The target was a bacterial cupin type-2 domain-containing protein.

Target sequence: MGSLLTDIPSTLPSEIFQDLVKTDNVRIERIISKGHSTSDSDWYDQTEHEWVLVVKGQAKILFEDGMKELHLKEGDYVNISARQRHKVSWTHPTEETIWLAVFYS

Starting nanobody, numbered sequentially along the chain: QVQLVESGGGLVQAGGSLRLSCAASGSISDFNYMGWYRQAPGKQRELVAVIFNDGQTSYADSVEGRSTISSDNAKNTVYLQLSSLKPEDTAVYYCNAQKFVGRHRYDRENYWGQGTQVTVSS

The predicted pose of the binder on its target:
């Protein structure tokens, strides 16, 4: 048994990534952010599908198609299809954002 | 490929201390951060401590005040000093290293060691 809400470091010069499950077809990670974001010129273009949930905190995901921005609050999730260009445009600067990300093929 | 090898685990009585070492086969200054995780039987692997490449450190609440993470870049080694050990600190301790490649955060090289057992007896 584990918890996504425990053992959260208070100092985060960069995001921290932790594998929770890794198989050939599915990867599950906890991601911890605090004010981190992707620069305006960079886009993620990944080969895996991603289902991502904000467990705690707040973040924004920007999709290149239509420049659509989603504001995710605690409990919100989104499925990002493979090759759908996106970025993390904002994470809350003064509280930790805890993500649960599921990458699948 | 970088290899990480942990050492320094063992049996210790409650209240005792251990220093864990993680030797890397390459330069540790190339990683964005390194850290220690632990896994007790029947539990998920949990964060213990992290040292970032700028020298900043961070600790999980369960070990705050009882642990110190440090690095020696000349020896390509990261250390975890554990003190005031309790039976609940019994676990396999794993070294982890993360290198961000390319221009975005999901583009990473992620390395794990094989673990070192720490057993704290009452």
């Amino acid at each position: 048994m584990g918890s996504l809400l425990t053992d959260i470091p208070s100092t985060l010069p960069s995001e921290i990534f932790q594998d929770l499950v890794k198989t050939d077809n599915v990867r599950i990670e906890r991601i911890i952010s605090k004010g981190h974001s992707t620069s305006d010129s960079d886009w993620y273009d990944q080969t895996e599908h991603e289902w991502v949930l904000v467990v705690k905190g707040q973040a924004k995901i920007l999709f290149e198609d239509g420049m659509k921005e989603l504001h995710l609050k605690e409990g919100d999730y989104v499925n990002i299809s493979a090759r759908q260009r996106h970025k993390v445009s904002w994470t809350h600067p003064t509280e930790e954002t805890i993500w649960l990300a599921v990458f699948y093929s | 490929q970088v290899q990480l090898v942990e050492s320094g685990g063992g049996l210790v009585q409650a209240g005792g201390s251990l220093r864990l070492s993680c030797a890397a086969s390459g330069s540790i200054s190339d990683f964005n951060y390194m850290g220690w995780y632990r896994q007790a039987p029947g539990k998920q692997r949990e964060l213990v401590a992290v040292i970032f490449n700028d020298g900043q450190t961070s600790y999980a609440d369960s070990v705050e005040g009882r642990s110190t993470i440090s690095s020696d870049n000349a020896k390509n080694t990261v250390y975890l000093q554990l003190s005031s050990l309790k039976p609940e600190d019994t676990a396999v301790y794993y070294c982890n290293a993360q290198k961000f490649v390319g221009r975005h955060r999901y583009d990473r090289e992620n390395y794990w060691g094989q673990g070192t057992q720490v057993t704290v007896s009452s």

Every structure and binding outcome described here was predicted by computation, and none was measured.

The swaps Y33F, F100H, R105I and Y106W yielded a binder predicted to grip the target far less firmly than the incumbent, the best design so far, which here was the starting nanobody. The mutant could not be placed reliably on the target. Binder Y33 had hydrogen-bonded to the backbone of target F17, and F100 had rested against that residue. Binder R105 had formed a salt bridge with target E15, and Y106 a hydrogen bond with target E50. Removing a hydroxyl, a charge and another hydroxyl together may have cost too many polar links.

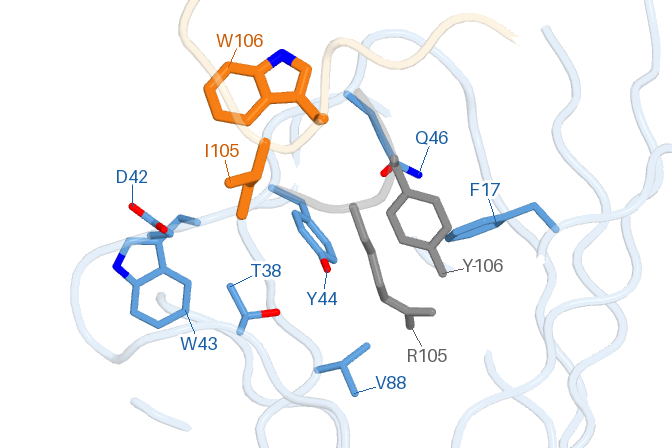
R105I and Y106W overlaid on the incumbent's pose near target F17, Y44 and Q46, with old side chains gray, new ones orange and target residues blue. In every panel, a dashed line is a polar contact in that particular model; the text goes by what most predictions agree on, which may be fewer bonds.

The F52L, D54N, F100L mutant was expected to bind far less avidly than the incumbent, and its position was uncertain. In CDR2, binder F52 had covered target P13 and I16, while D54 only grazed P13. Leucine kept positions 52 and 100 hydrophobic but lacked the flat rings that can lie against proline and aromatic side chains.

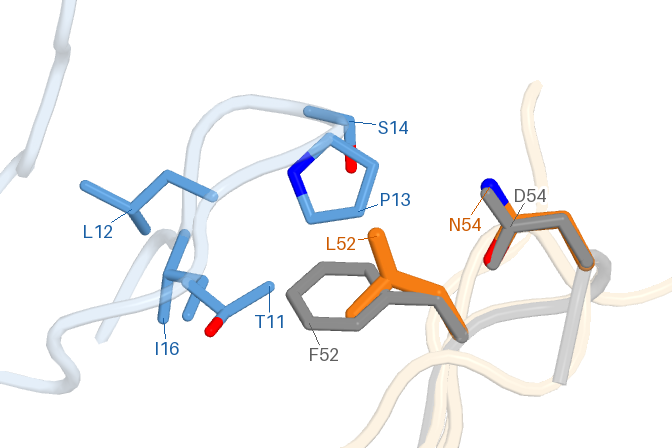
F52L and D54N overlaid on the incumbent's pose beside target P13 and I16.

After Y33F, F100R, R108Y and N110T, the modelled binder held on much more loosely than the incumbent, with no dependable placement. In CDR3, binder R108 had paired with target E29, despite lying near the like-charged target R27, and N110 had hydrogen-bonded to target D19. Tyrosine could not replace the salt bridge, and threonine may have been too short to reach D19.

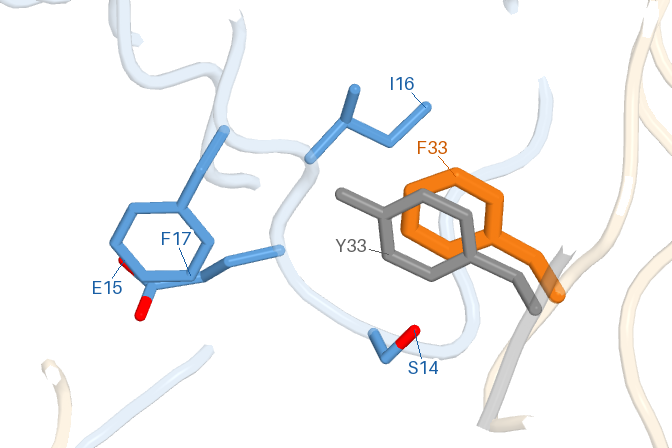
Y33F beside target I16 and F17.

Combining Y33W, V50E and R105V gave a far weaker predicted grip than the incumbent's and left the binding arrangement unresolved. Binder Y33 and V50 had both touched target I16, so the glutamate put a charge next to a hydrophobic surface, which is usually costly. Valine at 105 also had neither the length nor the charge to pair with target E15.

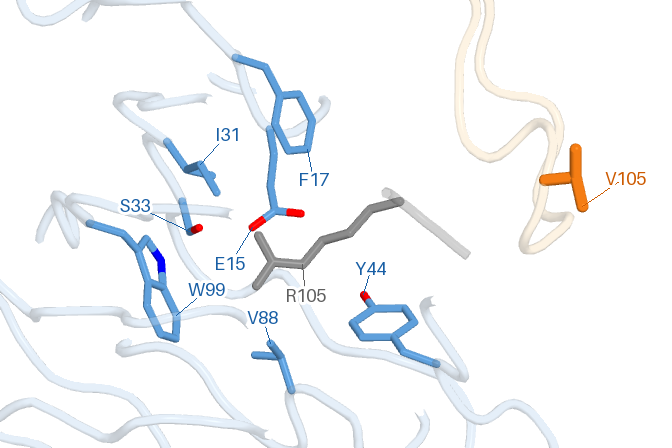
R105V overlaid on the incumbent's pose near target E15, F17 and Y44.

The F52L, D54Y, R108M mutant was predicted to bind much less avidly than the incumbent, and no trustworthy complex emerged. The binder's ring over target P13 and I16 was again removed, and a bulky tyrosine at the edge of that patch evidently did not compensate. Methionine at 108 could in principle still lean on target F17, but could not form the salt bridge to target E29.

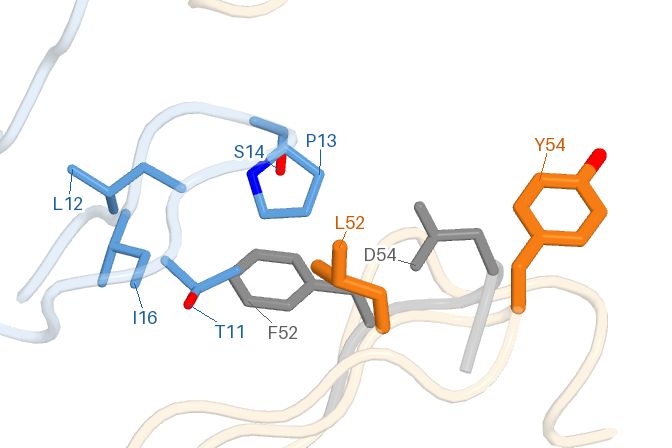
F52L and D54Y overlaid on the incumbent's pose near target P13, S14 and I16.

With S58F, R103K, R105Y and R108L, the computed hold was far looser than the incumbent's, and the new contacts could not be read. Binder S58 had hydrogen-bonded to the backbone of target S10 and T11, something phenylalanine's side chain cannot do. Lysine kept the charge that binder R103 had offered target D42, but the other two arginine swaps gave up the salt bridges to target E15 and E29.

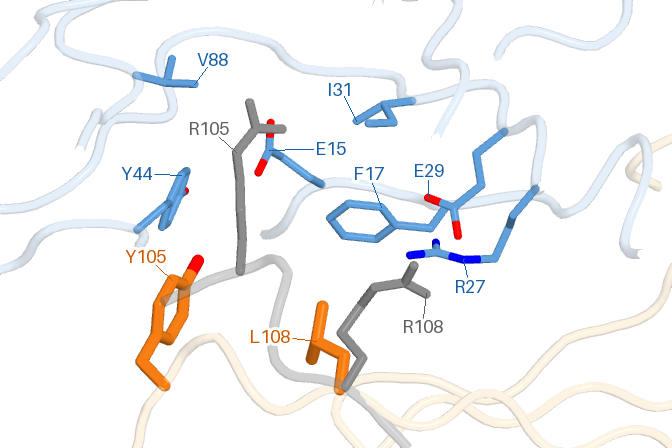
R105Y and R108L overlaid on the incumbent's pose near target E15, F17 and E29.

D54L, R105Y and Y106R yielded a binder expected to grip far less firmly than the incumbent, with no clear seat on the target. Beyond the peripheral change at 54, this mutant exchanged two CDR3 neighbours. Binder R105 had reached target E15, while Y106 had lain against target Y44 and F103. The loop's net charge was preserved, suggesting that charge alone was not enough.

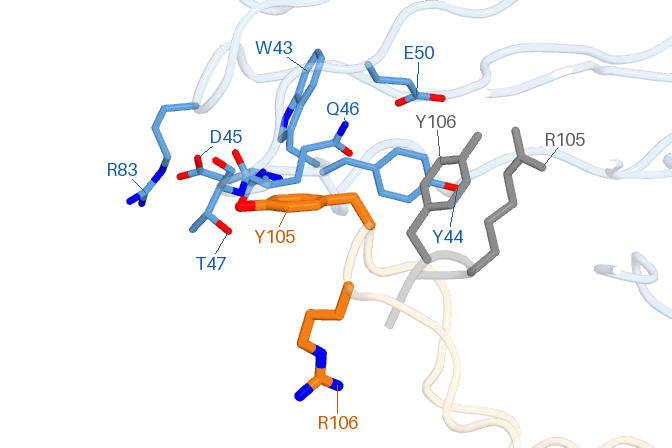
R105Y and Y106R overlaid on the incumbent's pose near target Y44, Q46 and E50.

The F52N, D54Y, Y106F, R108L mutant was modelled as a much less avid binder than the incumbent, and its placement was doubtful. Asparagine offered a small polar group where binder F52 had covered nonpolar target P13 and I16. The two CDR3 swaps kept hydrophobic bulk but removed the groups that had bonded to target E50 and E29.

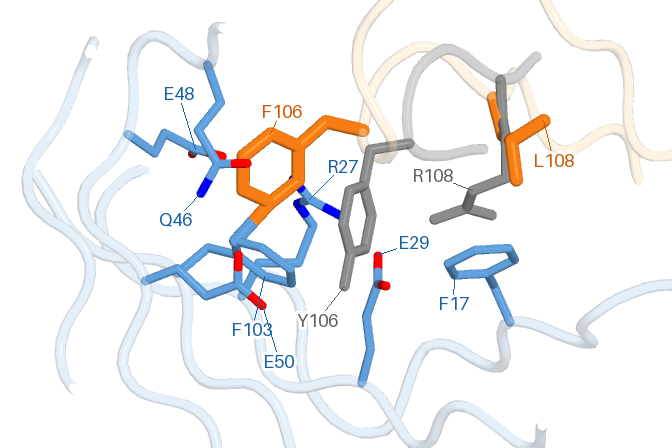
Y106F and R108L near target F17, E29, E50 and F103.

After F52N, S58I and H104F, the binder was predicted to hold on far more loosely than the incumbent, without settling into a credible position. Binder H104 had touched target Y44, which a phenylalanine might also have done. The likelier trouble lay in CDR2, which lost both its aromatic ring and the hydroxyl facing the target's S10 and T11 backbone.

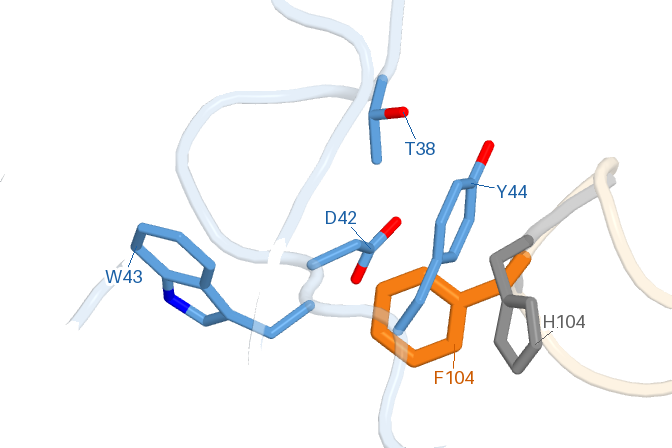
H104F overlaid on the incumbent's pose beside target W43 and Y44.

Q56A, F100R, H104N and Y106G yielded a binder predicted to grip more firmly than the incumbent, and all four swaps were carried forward. Binder H104 had touched only target Y44, whereas N104 also reached D45 and Q46 and hydrogen-bonded to the D45 backbone. Binder G106 gave up tyrosine's contacts but made a backbone hydrogen bond to target R27. Between them, the unchanged binder R105 gained a hydrogen bond to target S33 and contact with W99. Glycine's small size and flexibility may have let CDR3 settle differently, although no swap was tested alone.

There were losses too. Binder A56 kept target P13 but let go of T11, R100 made no lasting contact, and R103 drew away from target D42. Several original contacts were therefore dispensable in this combination.

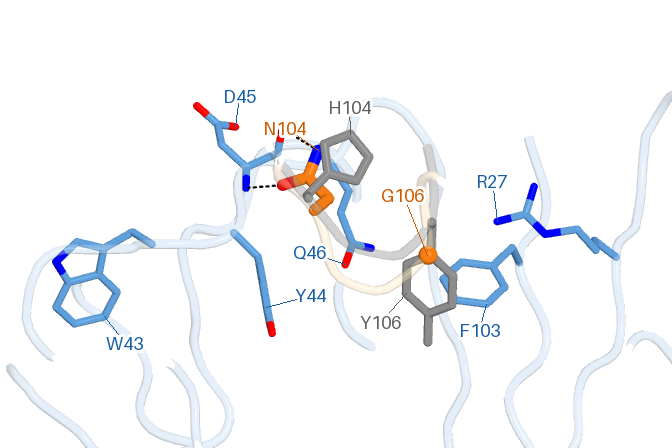
H104N and Y106G near target R27, Y44, D45 and Q46, with the earlier binder overlaid on the mutant's pose.

The R103W, N104K, G106R, N110Y mutant was expected to bind far less avidly than the new incumbent, and could not be positioned with any certainty. Every swap enlarged a CDR3 side chain. Binder N104 and N110 lost the amides suited to bonding with target D45 and D19, and arginine at 106 brought bulk and positive charge to a position next to target R27. Crowding and repulsion were both plausible.

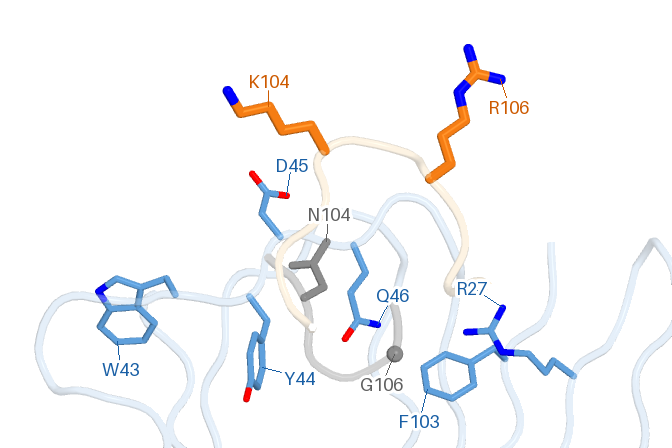
N104K and G106R overlaid on the incumbent's pose near target R27, Y44 and D45.

After Y33R, Y59A and N104M, the modelled hold was looser than the incumbent's. Binder R33 preserved the hydrogen bond to the backbone of target F17, and position 59 remained marginal. Binder M104 still touched target Y44 and Q46 but lost D45 and its backbone bond, as might be expected of a side chain without an amide. Binder F52 also slipped off target I16.

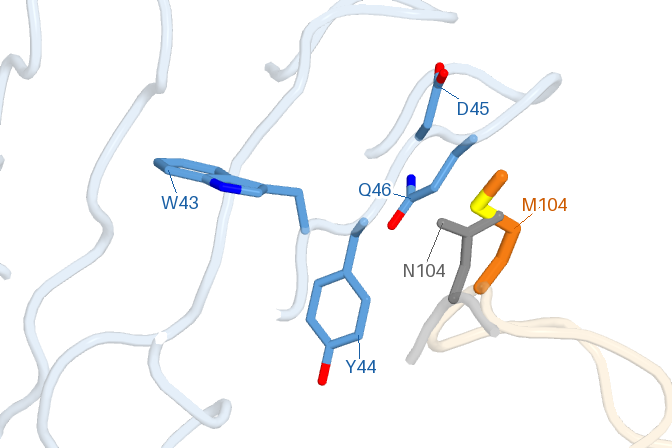
N104M beside target Y44, D45 and Q46.

S58T, Y59S, N104V and N110I gave a binder computed to grip much less firmly than the incumbent. Binder T58 kept serine's contacts and added a hydrogen bond to target T11, while S59 only brushed the target. In CDR3, however, V104 lost target Y44 and the bond to the D45 backbone, and I110 touched target D19 without bonding to it. Binder R105 lost target S33, V88 and W99, and binder D107 came near the like-charged target E48. The CDR3 losses seemed to outweigh the CDR2 gain.

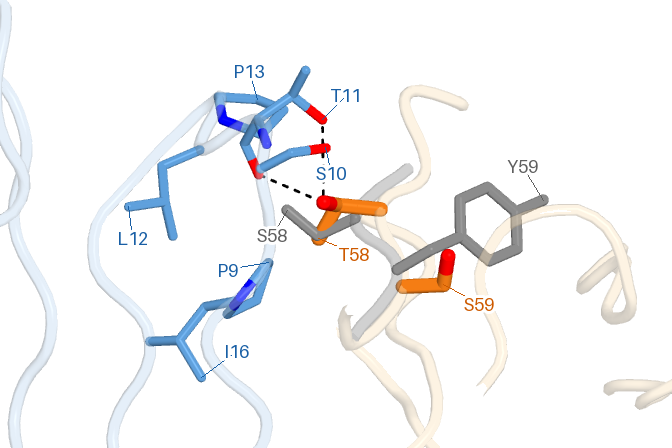
S58T and Y59S beside target P9, S10 and T11.

The Y33H, Y59P, R103Q mutant was predicted to bind far less avidly than the incumbent. The shorter binder H33 lost the bond to the backbone of target F17, which both tyrosine and arginine had reached. Binder P59 gained a backbone hydrogen bond with target S10, Q103 stayed peripheral, and F52 lost target S14. These modest changes did not fully explain so large a drop.

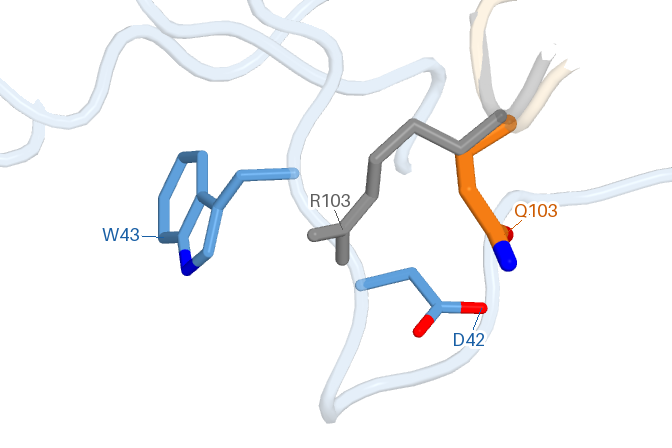
R103Q near target D42 and W43.

With S58I, Q98F, R105K and R108S, the expected hold was much looser than the incumbent's, and no reliable arrangement was found. Binder R105 had lain among target F17, I31, Y44, V88 and W99 while bonding to E15 and S33. Lysine kept the charge but lacked the broad guanidinium group that can serve several partners. The other swaps removed the binder's S58 hydroxyl, the Q98 amide that bonded to the target's F17 backbone, and the long R108 side chain resting on F17.

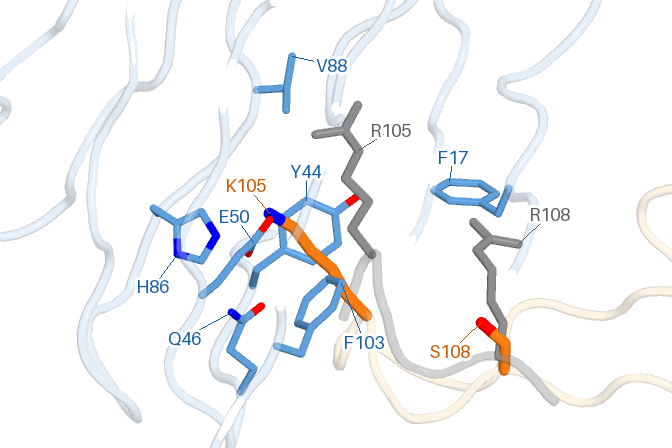
R105K and R108S near target F17, Y44 and V88.

Q98Y, N104R, R108H and N110K yielded a far weaker predicted grip than the incumbent's, with the binder's position left in doubt. Three binder amides that had hydrogen-bonded to target F17, D45 and D19 were replaced by larger groups, and position 108 was shortened beside F17. Lysine at 110 might have paired with acidic D19, but any such benefit was not apparent.

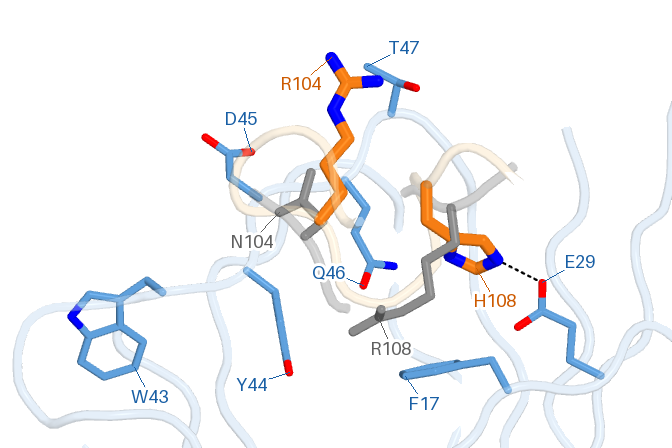
N104R and R108H near target F17, Y44 and D45.

The F52M, N53K, Q98N, R105P mutant was modelled as binding less avidly than the incumbent. Binder M52 kept target P13 and S14 but lost I16, K53 made no persistent contact, and N98 only skimmed target F17. Binder P105 abandoned nearly all of arginine's network and lay against target D42, W43 and Y44, while N104 lost Y44 and D45. Proline probably reshaped the loop. A new salt bridge from binder E109 to target K22, and a bond from binder N110 to the target's F17 backbone, may have softened the loss.

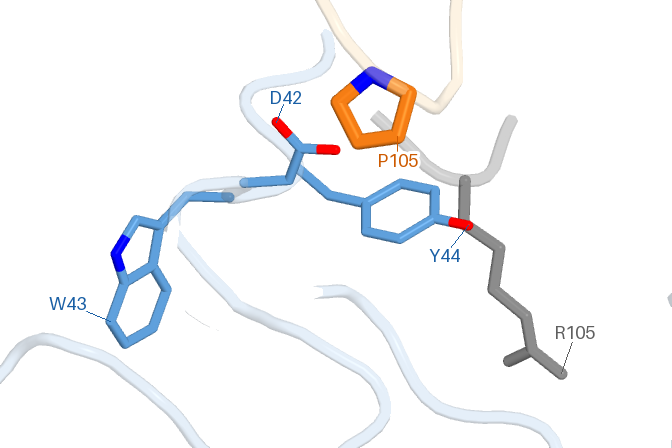
R105P near target D42, W43 and Y44, with the incumbent overlaid on the mutant's pose.

After D30S, Q98N and R103K, the binder was predicted to hold on more tightly than the incumbent, and these swaps were kept. Their own contacts did not explain the gain. Binder position 30 had no regular partner before or after, N98 lost glutamine's bond to the target's F17 backbone, and K103 sat near the like-charged target R85. The benefit may have been indirect: in the framework, binder E46 and L47 gained contact with target D7, including a backbone hydrogen bond from L47, while binder S62 lost its bond to D7.

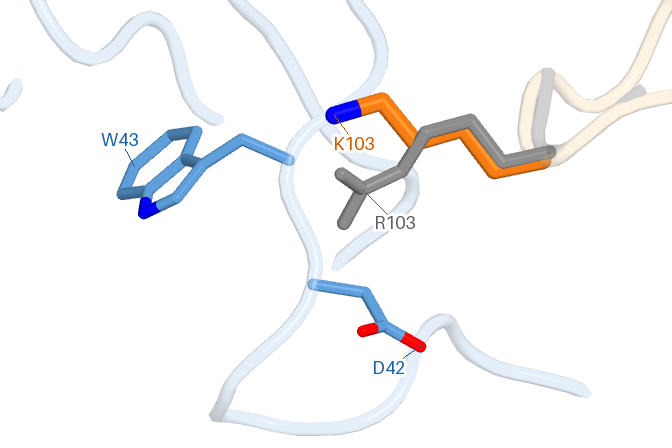
R103K near target D42 and W43.

That mutant was the best design overall, carrying D30S, Q56A, Q98N, F100R, R103K, H104N and Y106G. It was predicted to bind far better than the starting nanobody, and its interface was modelled with confidence.

Final sequence: QVQLVESGGGLVQAGGSLRLSCAASGSISSFNYMGWYRQAPGKQRELVAVIFNDGATSYADSVEGRSTISSDNAKNTVYLQLSSLKPEDTAVYYCNANKRVGKNRGDRENYWGQGTQVTVSS

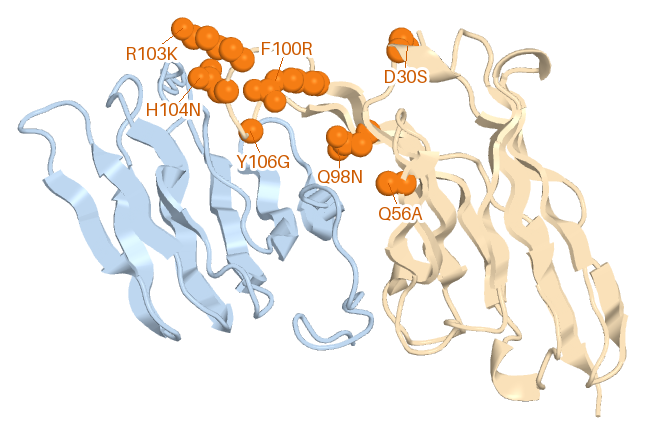
The whole final complex, with the target pale blue, the binder pale orange and side chains that differ from the start as orange spheres.

Because swaps always came in groups, the preferences of single positions remained inferences. Along the target's N-terminal stretch, the predictions favored nonpolar cover for P13 and I16, supplied by an aromatic binder F52 with V50 and a small A56 alongside. They favored hydrogen bonds to the target backbone from a long donor at binder 33, ideally tyrosine, and a small hydroxyl side chain at 58. The unaltered framework also contributed, meeting target M1, D7, P9 and Q18.

In CDR3, the predictions favored arginine at 105, bonded to target E15 and S33 amid hydrophobic residues, flanked by asparagine at 104 for the target's D45 backbone and glycine at 106 beside target R27. Binder R108 rested on target F17, E109 paired with target K22, and N110 bonded to target D19. The changes to avoid were those that recurred in mutants predicted to be weaker: replacing binder Y33, F52, R105 or R108, putting bulky hydrophobic groups at 58, and trading the asparagines at 104 and 110 for greasy or long basic side chains.